Nanobody variants against a Desulfobulbus single-stranded DNA-binding protein

The site on this single-stranded DNA-binding protein from Desulfobulbus posed a problem of mixed chemistry. Its strands and loops carried arginines, acidic side chains and exposed hydrophobic groups, so a binder had to accommodate both kinds of charge while covering nonpolar surface. All structures and binding effects described here were computed, and none was measured in a laboratory.

Target sequence: MKDQNEVRLTGTTDKTRRIATKTGAPMAEVILTVRQDRFRITAFGNVAEHLLARANAGDRLSVTGSLSVSSWKDESTGEWRNSFAVQAWGVELHGEKVSYERKQQAPPVKSGRRNEGYTAGPNDPF

Starting nanobody: QVQLVESGGGLVQAEGSLRLSCLVSGDIYYFDDAGWYRQAPGKQREFVARIDFHDKTAYADSVRGRFTISKDNSKKTLYLQMGSLQPEDTAVYYCRLIYFGDYWGQGTQVTVSS

Predicted structure:
């Protein structure tokens, strides 16, 4: 049985933010509200460029992507804590669909922790 | 890069109040976690308060009911409102942010005199 990790969400965006990465290629970050729940959406490559160029706060956005996990150590308890984001490889905005370019993706690079107690998730740009 | 700058520390008499601020660089609205920690001389750094991505808060038992963590996204600032201060609250207070990394400020001294 093949591993599967696919998420589909449709909701309302906040302001799209450009985040600098170690490679110099930008990551786009946006919060998608689905009913009352907030989801962090990340995107790279052509999908990121599309969101940064075309998305406005309050827009309706459909996302297809995978769930990524970021972990850090809670210094007070010694326990590992997690958070989740959706890495988008497909979006629909204003009726236009854009999918991540099928060329070889930059490998997810875990270049080490920035501070003790943090473990980068897949495709962590820092 | 993300930088954290604490301010608002100082000397205050017991039973007094103080508000600490942590200014976060960049356009950051949603972090995975943010919090305040403190370290008194000769002691290990200890958790004080945190607020997460879902706006859920948690407090150390020693400060519950006296301290309140909050944030103001428009000012990119994390706050710790400290009330009913006691000499045992004397410490260097640090803010911490989890946002594509684990970041700590340099700390601000709080001294509570009897």
């Amino acid at each position: 049985m093949k591993d599967q990790n696919e998420v589909r969400l449709t909701g309302t965006t906040d302001k799209t933010r450009r985040i600098a990465t170690k490679t110099g290629a930008p990551m786009a970050e946006v919060i998608l509200t689905v009913r009352q729940d907030r989801f962090r959406i990340t995107a790279f490559g052509n999908v990121a460029e599309h969101l940064l160029a075309r998305a406005n706060a309050g827009d309706r956005l459909s996302v297809t992507g995978s769930l990524s996990v970021s972990s850090w150590k809670d210094e007070s308890t010694g326990e590992w804590r997690n958070s989740f984001a959706v890495q988008a490889w497909g979006v629909e905005l204003h009726g236009e669909k854009v999918s991540y370019e099928r060329k070889q993706q930059a490998p997810p690079v875990k270049s080490g922790r920035r501070n003790e107690g943090y473990t980068a998730g897949p495709n962590d740009p820092f | 890069q993300v930088q954290l700058v604490e301010s608002g520390g100082g000397l205050v008499q017991a039973e007094g109040s103080l508000r600490l601020s942590c200014l976060v660089s960049g356009d950051i609205y949603y972090f995975d976690d943010a919090g305040w920690y403190r370290q008194a001389p000769g002691k290990q750094r200890e958790f004080v308060a945190r607020i997460d991505f879902h706006d859920k808060t948690a407090y150390a038992d020693s400060v519950r009911g006296r301290f309140t963590i909050s944030k103001d996204n428009s000012k990119k600032t994390l706050y710790l409102q400290m009330g009913s201060l006691q000499p045992e609250d004397t410490a260097v207070y640090y803010c911490r942010l989890i946002y594509f990394g684990d970041y700590w400020g340099q700390g601000t001294q709080v001294t509570v005199s009897s």

Numbering ran sequentially along each chain, without an antibody scheme, and all mutations were in the binder. In the starting model, CDR1 reached target R17, I31, R40, W72 and R81, CDR2 lay mainly around target R38, and CDR3 stretched from target E29 and W72 to the target's C-terminal tail. This design was the first running best.

Here was the takeaway for H54D: predicted binding deteriorated sharply. Binder H54, in CDR2, had only grazed target R38. An aspartate might have been expected to pair with that arginine, yet the variant could not be placed reliably on the target. The slight original contact did not explain so large a loss.

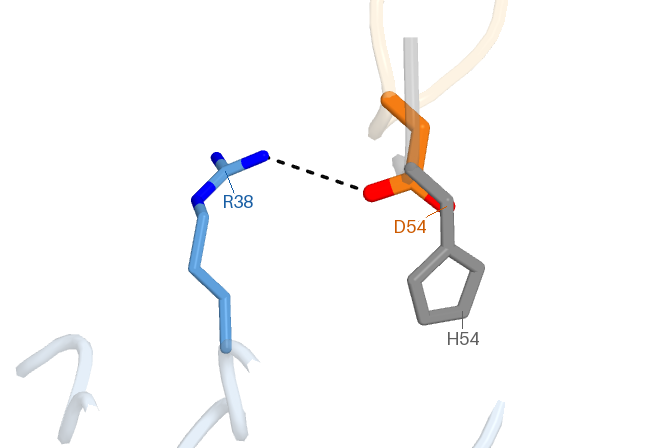
H54D beside target R38, with the old side chain in gray, the new one in orange and target residues in blue. In every panel, a dashed line is a polar contact in that particular model; the text follows the consensus of the predictions, so the two can differ.

Following Y29F+Y30S+F100G, predicted affinity fell far below that of the running best. In CDR1, binder Y29 had rested on target R17 and binder Y30 on target I31, while F100 in CDR3 had covered target M27, P125 and F126. No dependable pose emerged. Removing two aromatic rings probably cost nonpolar contact, although no mutation was tested separately.

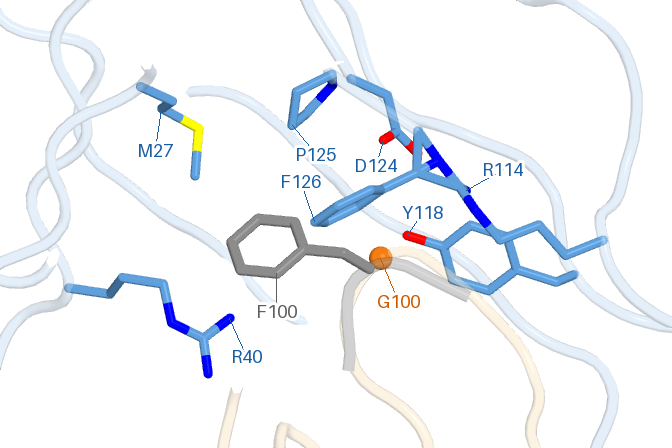
F100G, overlaid on the earlier pose, near target M27, P125 and F126.

The binding outlook for Y30W was likely positive, and it became the running best. Binder W30 kept the tyrosine's packing against target I31, extended it to target R38 and formed a hydrogen bond with target D14. The larger indole, with its NH donor, seemed to suit a nonpolar patch bordered by an acid. Elsewhere, binder F100 gained contact with target T42 and lost a backbone hydrogen bond to target R114.

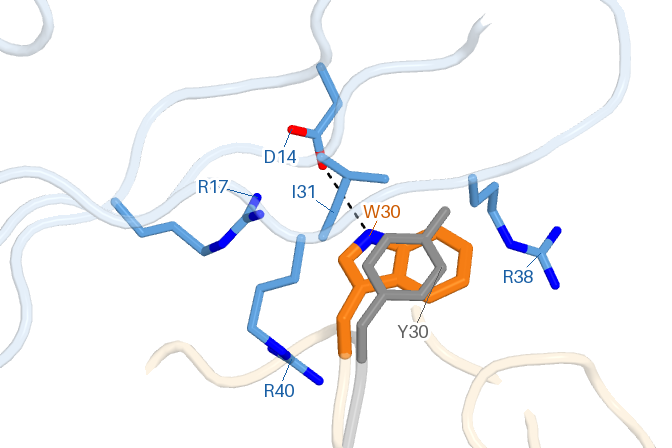
Y30W among target D14, R17, I31, R38 and R40.

D33M+F53D+I98A was evaluated, and this binder was predicted to bind far more weakly than the running best. Binder D33 in CDR1 had formed a salt bridge with target R81 and, like I98 in CDR3, had touched target W72. Binder F53 in CDR2 had lain across target I31, R38 and R40. The variant found no convincing placement, plausibly because a charge pair and hydrophobic surface disappeared together.

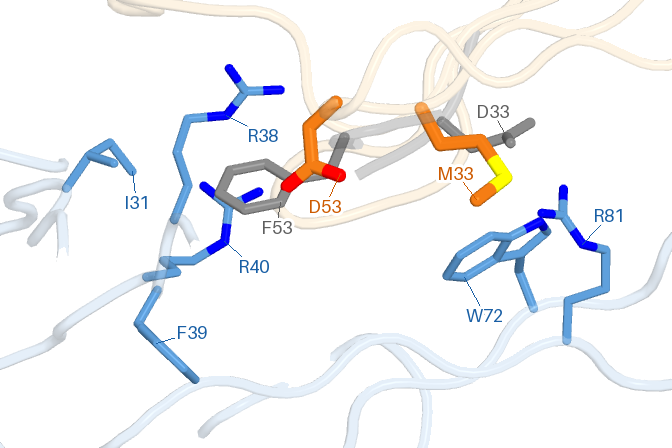
F53D and D33M, overlaid on the earlier pose, with target I31, R38, W72 and R81.

Next came D33E, which was predicted to worsen binding greatly. Glutamate preserved the charge that binder D33 had presented to target R81 and added only a methylene beside target W72, yet the pose became uncertain. Charge alone was apparently insufficient in this background, and the contacts offered no clear explanation.

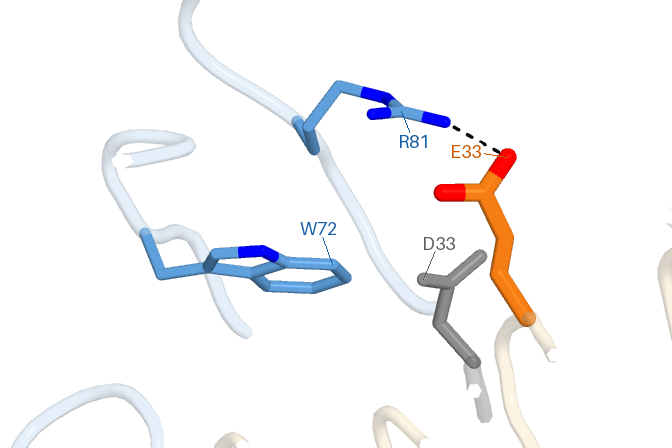
D33E beside target W72 and R81.

The takeaway for D33E+F100Y+D102K was that predicted binding improved, and all three mutations were carried forward. Binder E33 retained the salt bridge to target R81 and added a hydrogen bond to target W72. In CDR3, Y100 lay against target M27, P125 and F126 and hydrogen-bonded to target E29. Binder D102 had lacked a steady partner, whereas K102 paired with target E75 and made hydrogen bonds involving backbone atoms with target K73 and N115. Binder R45 and R96 gave up their links to target E75 and K73, respectively.

A hydroxyl and a positive charge, each facing a target acid, made chemical sense. Since D33E alone had fared badly, one or both CDR3 mutations probably offset it or changed how it fitted.

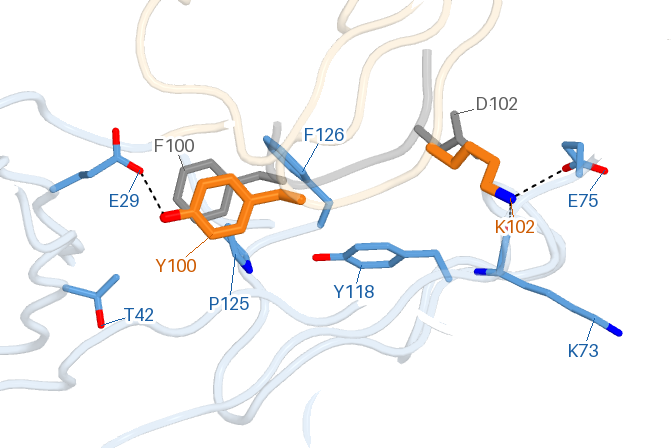
F100Y and D102K with target E29, K73, E75, P125 and F126.

Modelled affinity following W30Q+E33G+G101M, with the running best as reference, decreased steeply. The mutations removed the indole that had met target D14, I31 and R38 and the carboxylate paired with target R81. They also enlarged a CDR3 glycine that had brushed target N115 and Y118. Any of these could have contributed, and no trustworthy pose remained to inspect.

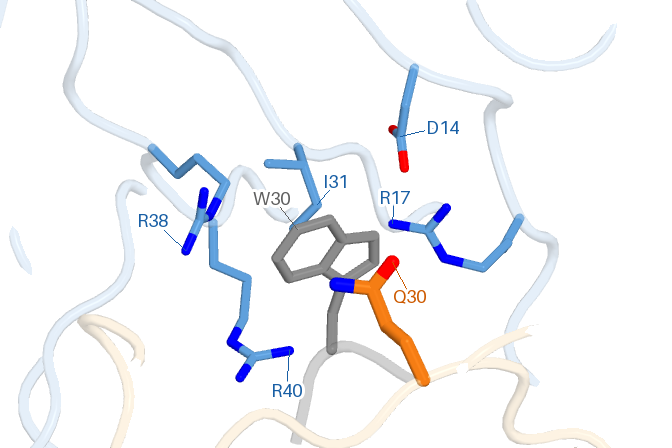
W30Q, overlaid on the earlier pose, near target D14, I31 and R38.

For E33N+H54W+I98F, the predicted binding outlook was strongly negative. Asparagine could not reproduce the salt bridge from binder E33 to target R81. Bulkier side chains also replaced binder H54, beside target R38, and binder I98, against target W72 and Y118. Lost charge and crowding were both possible causes, but the modelled complex was too uncertain to distinguish them.

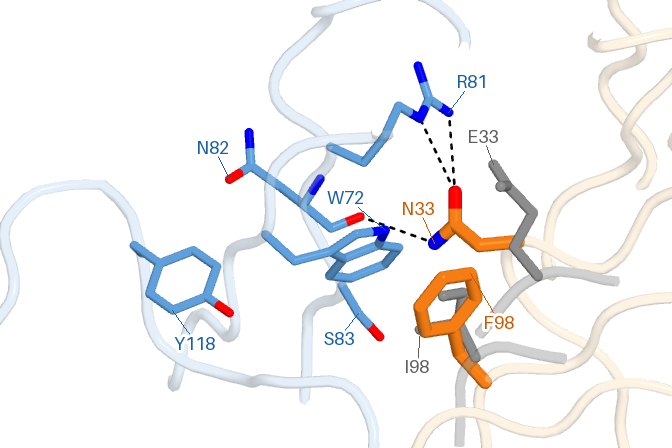
E33N and I98F with target W72, R81, N82, S83 and Y118.

On evaluation, E33F+Y99L+Y103T was predicted to bind much more weakly than the running best. Phenylalanine removed the acid facing target R81, and leucine removed the CDR3 hydroxyl that had bonded to target E29. Binder Y103 had only skimmed target N115 and F126. The binder had no well-defined position, perhaps because those polar pairings were gone.

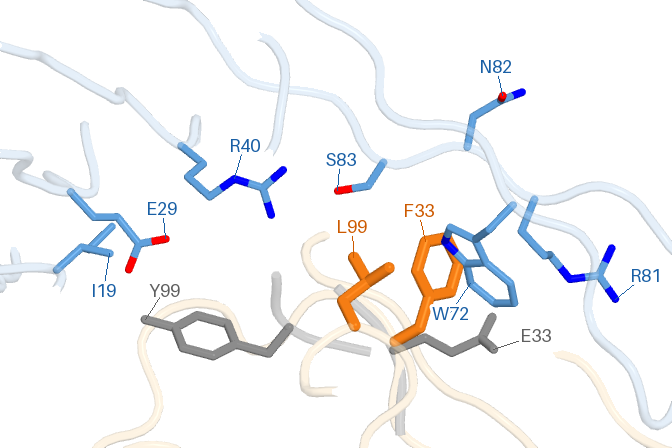
E33F and Y99L with target E29, R40, W72 and R81.

W30S+F53M+K102D was considered next, and it greatly worsened computed binding. The pose moved. Binder S30 still touched target I31 and found hydrogen bonds to target E29 and R40, but lacked the tryptophan's contacts with target D14 and R38. Binder M53 held only target R38, where phenylalanine had also covered target I31, F39 and R40. Binder D102 hydrogen-bonded to target W72 but sat near target D74 and E75, replacing a salt bridge with likely repulsion. That reversal and the reduced packing may both have mattered.

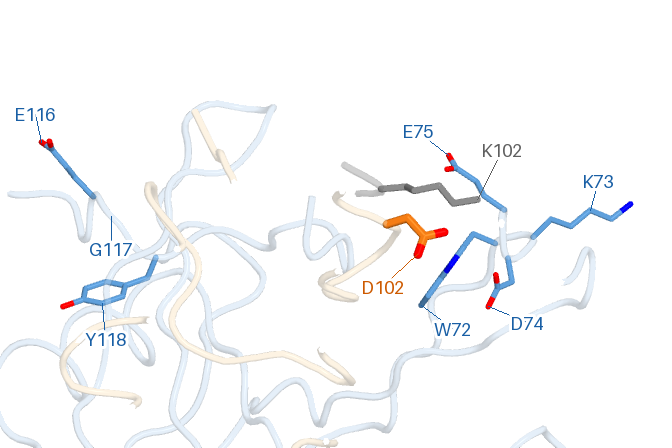
K102D near target W72, K73, D74 and E75.

For F53V, the takeaway was a large deterioration in predicted binding. Binder V53 made no lasting contact, losing the phenylalanine's packing across target I31, R38, F39 and R40 and its backbone hydrogen bond to target R38. The links from binder W30 to target D14 and binder D55 to target R38 also vanished. A short, branched side chain apparently could not reach this surface or support its neighbours.

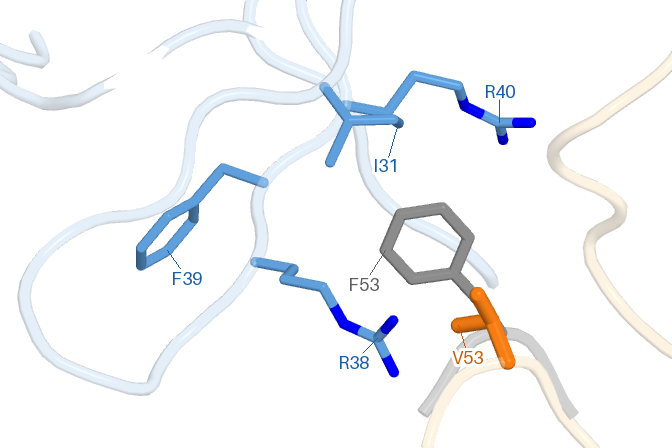
F53V facing target I31, R38, F39 and R40.

Following I28T+F53M+H54N, predicted affinity increased, and this variant became the running best. In CDR1, T28 lightly touched target R17 and E29, where isoleucine had had no steady partner. Binder M53 gave up target I31 and R40 but kept the packing on target R38 and F39 and the backbone hydrogen bond. Binder N54 went beyond the histidine's glancing contact, settling against target R38 and hydrogen-bonding to its backbone. Elsewhere, binder R96 gained a salt bridge to target D74, while binder E33 lost its hydrogen bond to target W72. A small neutral amide seemed well suited to the target strand, though the gain could not be assigned to one mutation.

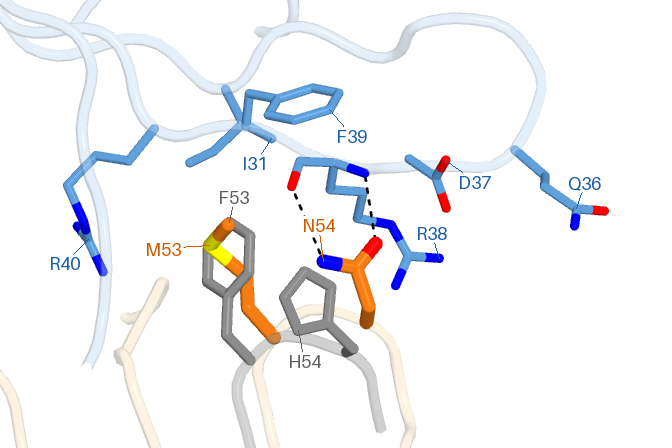
F53M and H54N along target Q36, D37, R38, F39 and R40.

The computed binding outlook for E33V+N54Y+G101F was strongly negative. Valine removed the charge opposite target R81, tyrosine replaced the amide at target R38, and phenylalanine added bulk near target N115 and Y118. No reliable arrangement was found, so lost polar contacts and crowding remained conjectures.

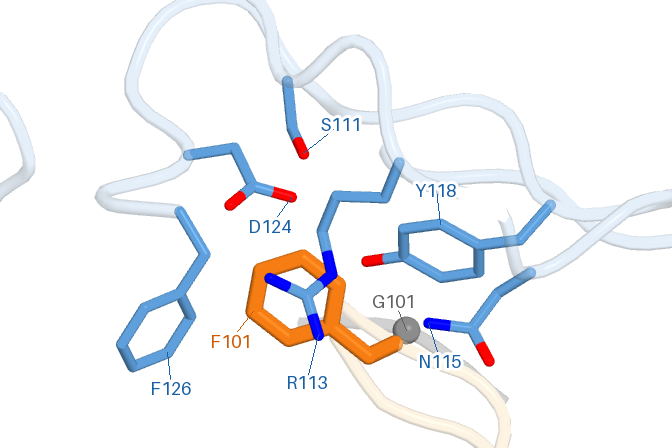
G101F, overlaid on the earlier pose, near target N115, Y118 and F126.

D32Q+I98Y+K102I was evaluated and was predicted to bind more weakly than the running best. In CDR1, Q32 kept the aspartate's hydrogen bond to target S83 but traded its salt bridge with target R40 for simple packing. Binder Y98 and I102 both stayed against target W72, although isoleucine could not supply the lysine's hydrogen bond to the target K73 backbone. The binder shifted, suggesting that the new side chains fitted differently around the target tryptophan.

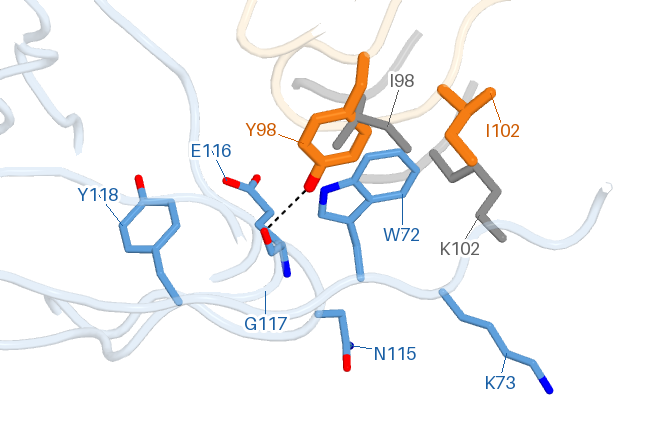
K102I and I98Y with target W72, K73, N115 and Y118.

Then came D32S, which tended to leave predicted binding alone, and the running best kept D32. Serine hydrogen-bonded to target R40 and S83, the same partners the aspartate had engaged. A small polar group apparently made up for the lost salt bridge.

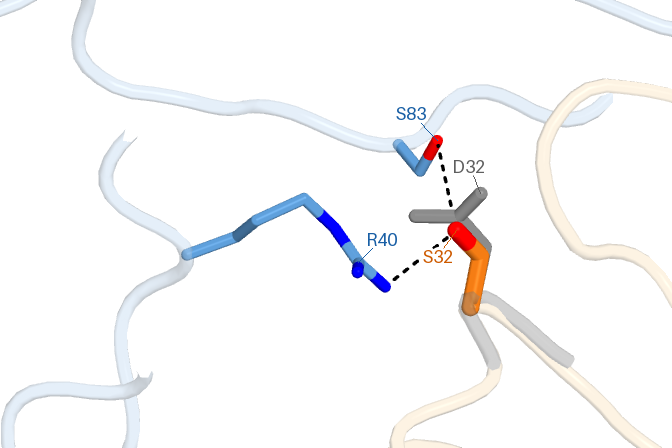
D32S beside target R40 and S83.

Here was the takeaway for I98L: modelled binding deteriorated severely. Binder I98 had rested on target W72, whereas leucine only brushed target R81. The pose changed, and binder W30 lost its contacts with target D14 and R38. Because the two side chains are isomers, the result pointed to branching and shape as the likely cause.

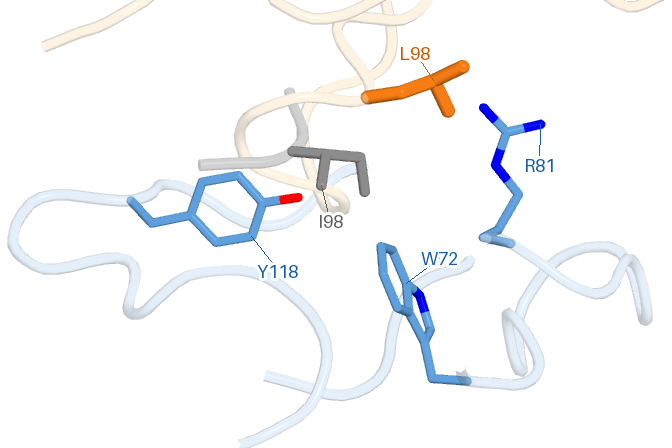
I98L among target W72, R81 and Y118.

The best design overall was I28T+Y30W+D33E+F53M+H54N+F100Y+D102K. It was predicted to bind far better than the starting nanobody, and its interface was modelled with confidence.

Final sequence: QVQLVESGGGLVQAEGSLRLSCLVSGDTYWFDEAGWYRQAPGKQREFVARIDMNDKTAYADSVRGRFTISKDNSKKTLYLQMGSLQPEDTAVYYCRLIYYGKYWGQGTQVTVSS

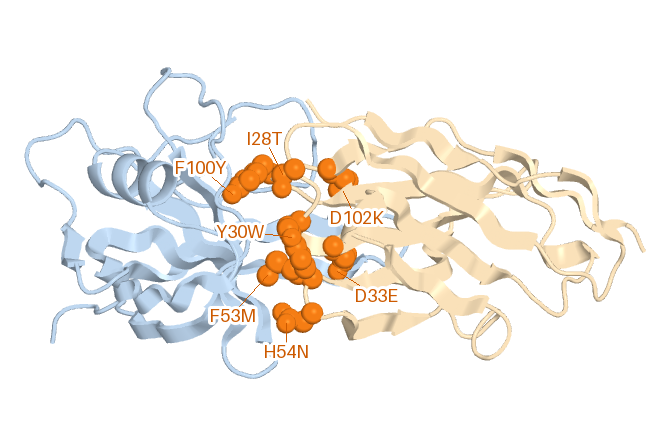
The whole final complex, with the target in pale blue, the binder in pale orange and side chains that differ from the start as orange spheres.

The predictions favored well-fitted nonpolar side chains at three binder positions, each supported by a single mutation. These were tryptophan at 30 against target D14, I31 and R38, a side chain with enough reach at 53 (phenylalanine or, in the final combination, methionine) over target R38 and F39, and isoleucine at 98 against target W72. Binder position 32 accepted either aspartate or serine opposite target R40 and S83.

With less direct support, they favored an acid at binder 33 facing target R81, asparagine at binder 54 along the target R38 backbone, tyrosines at binder 99 and 100 bonding to target E29, and lysine at binder 102 beside target W72 and K73. They disfavored valine at binder 53, aspartate at 54 and leucine at 98, along with every combination that removed the acid at 33, shrank 30 or enlarged 101. Even conservative mutations depended on context, since glutamate at binder 33 was favored only when it arrived with Y100 and K102.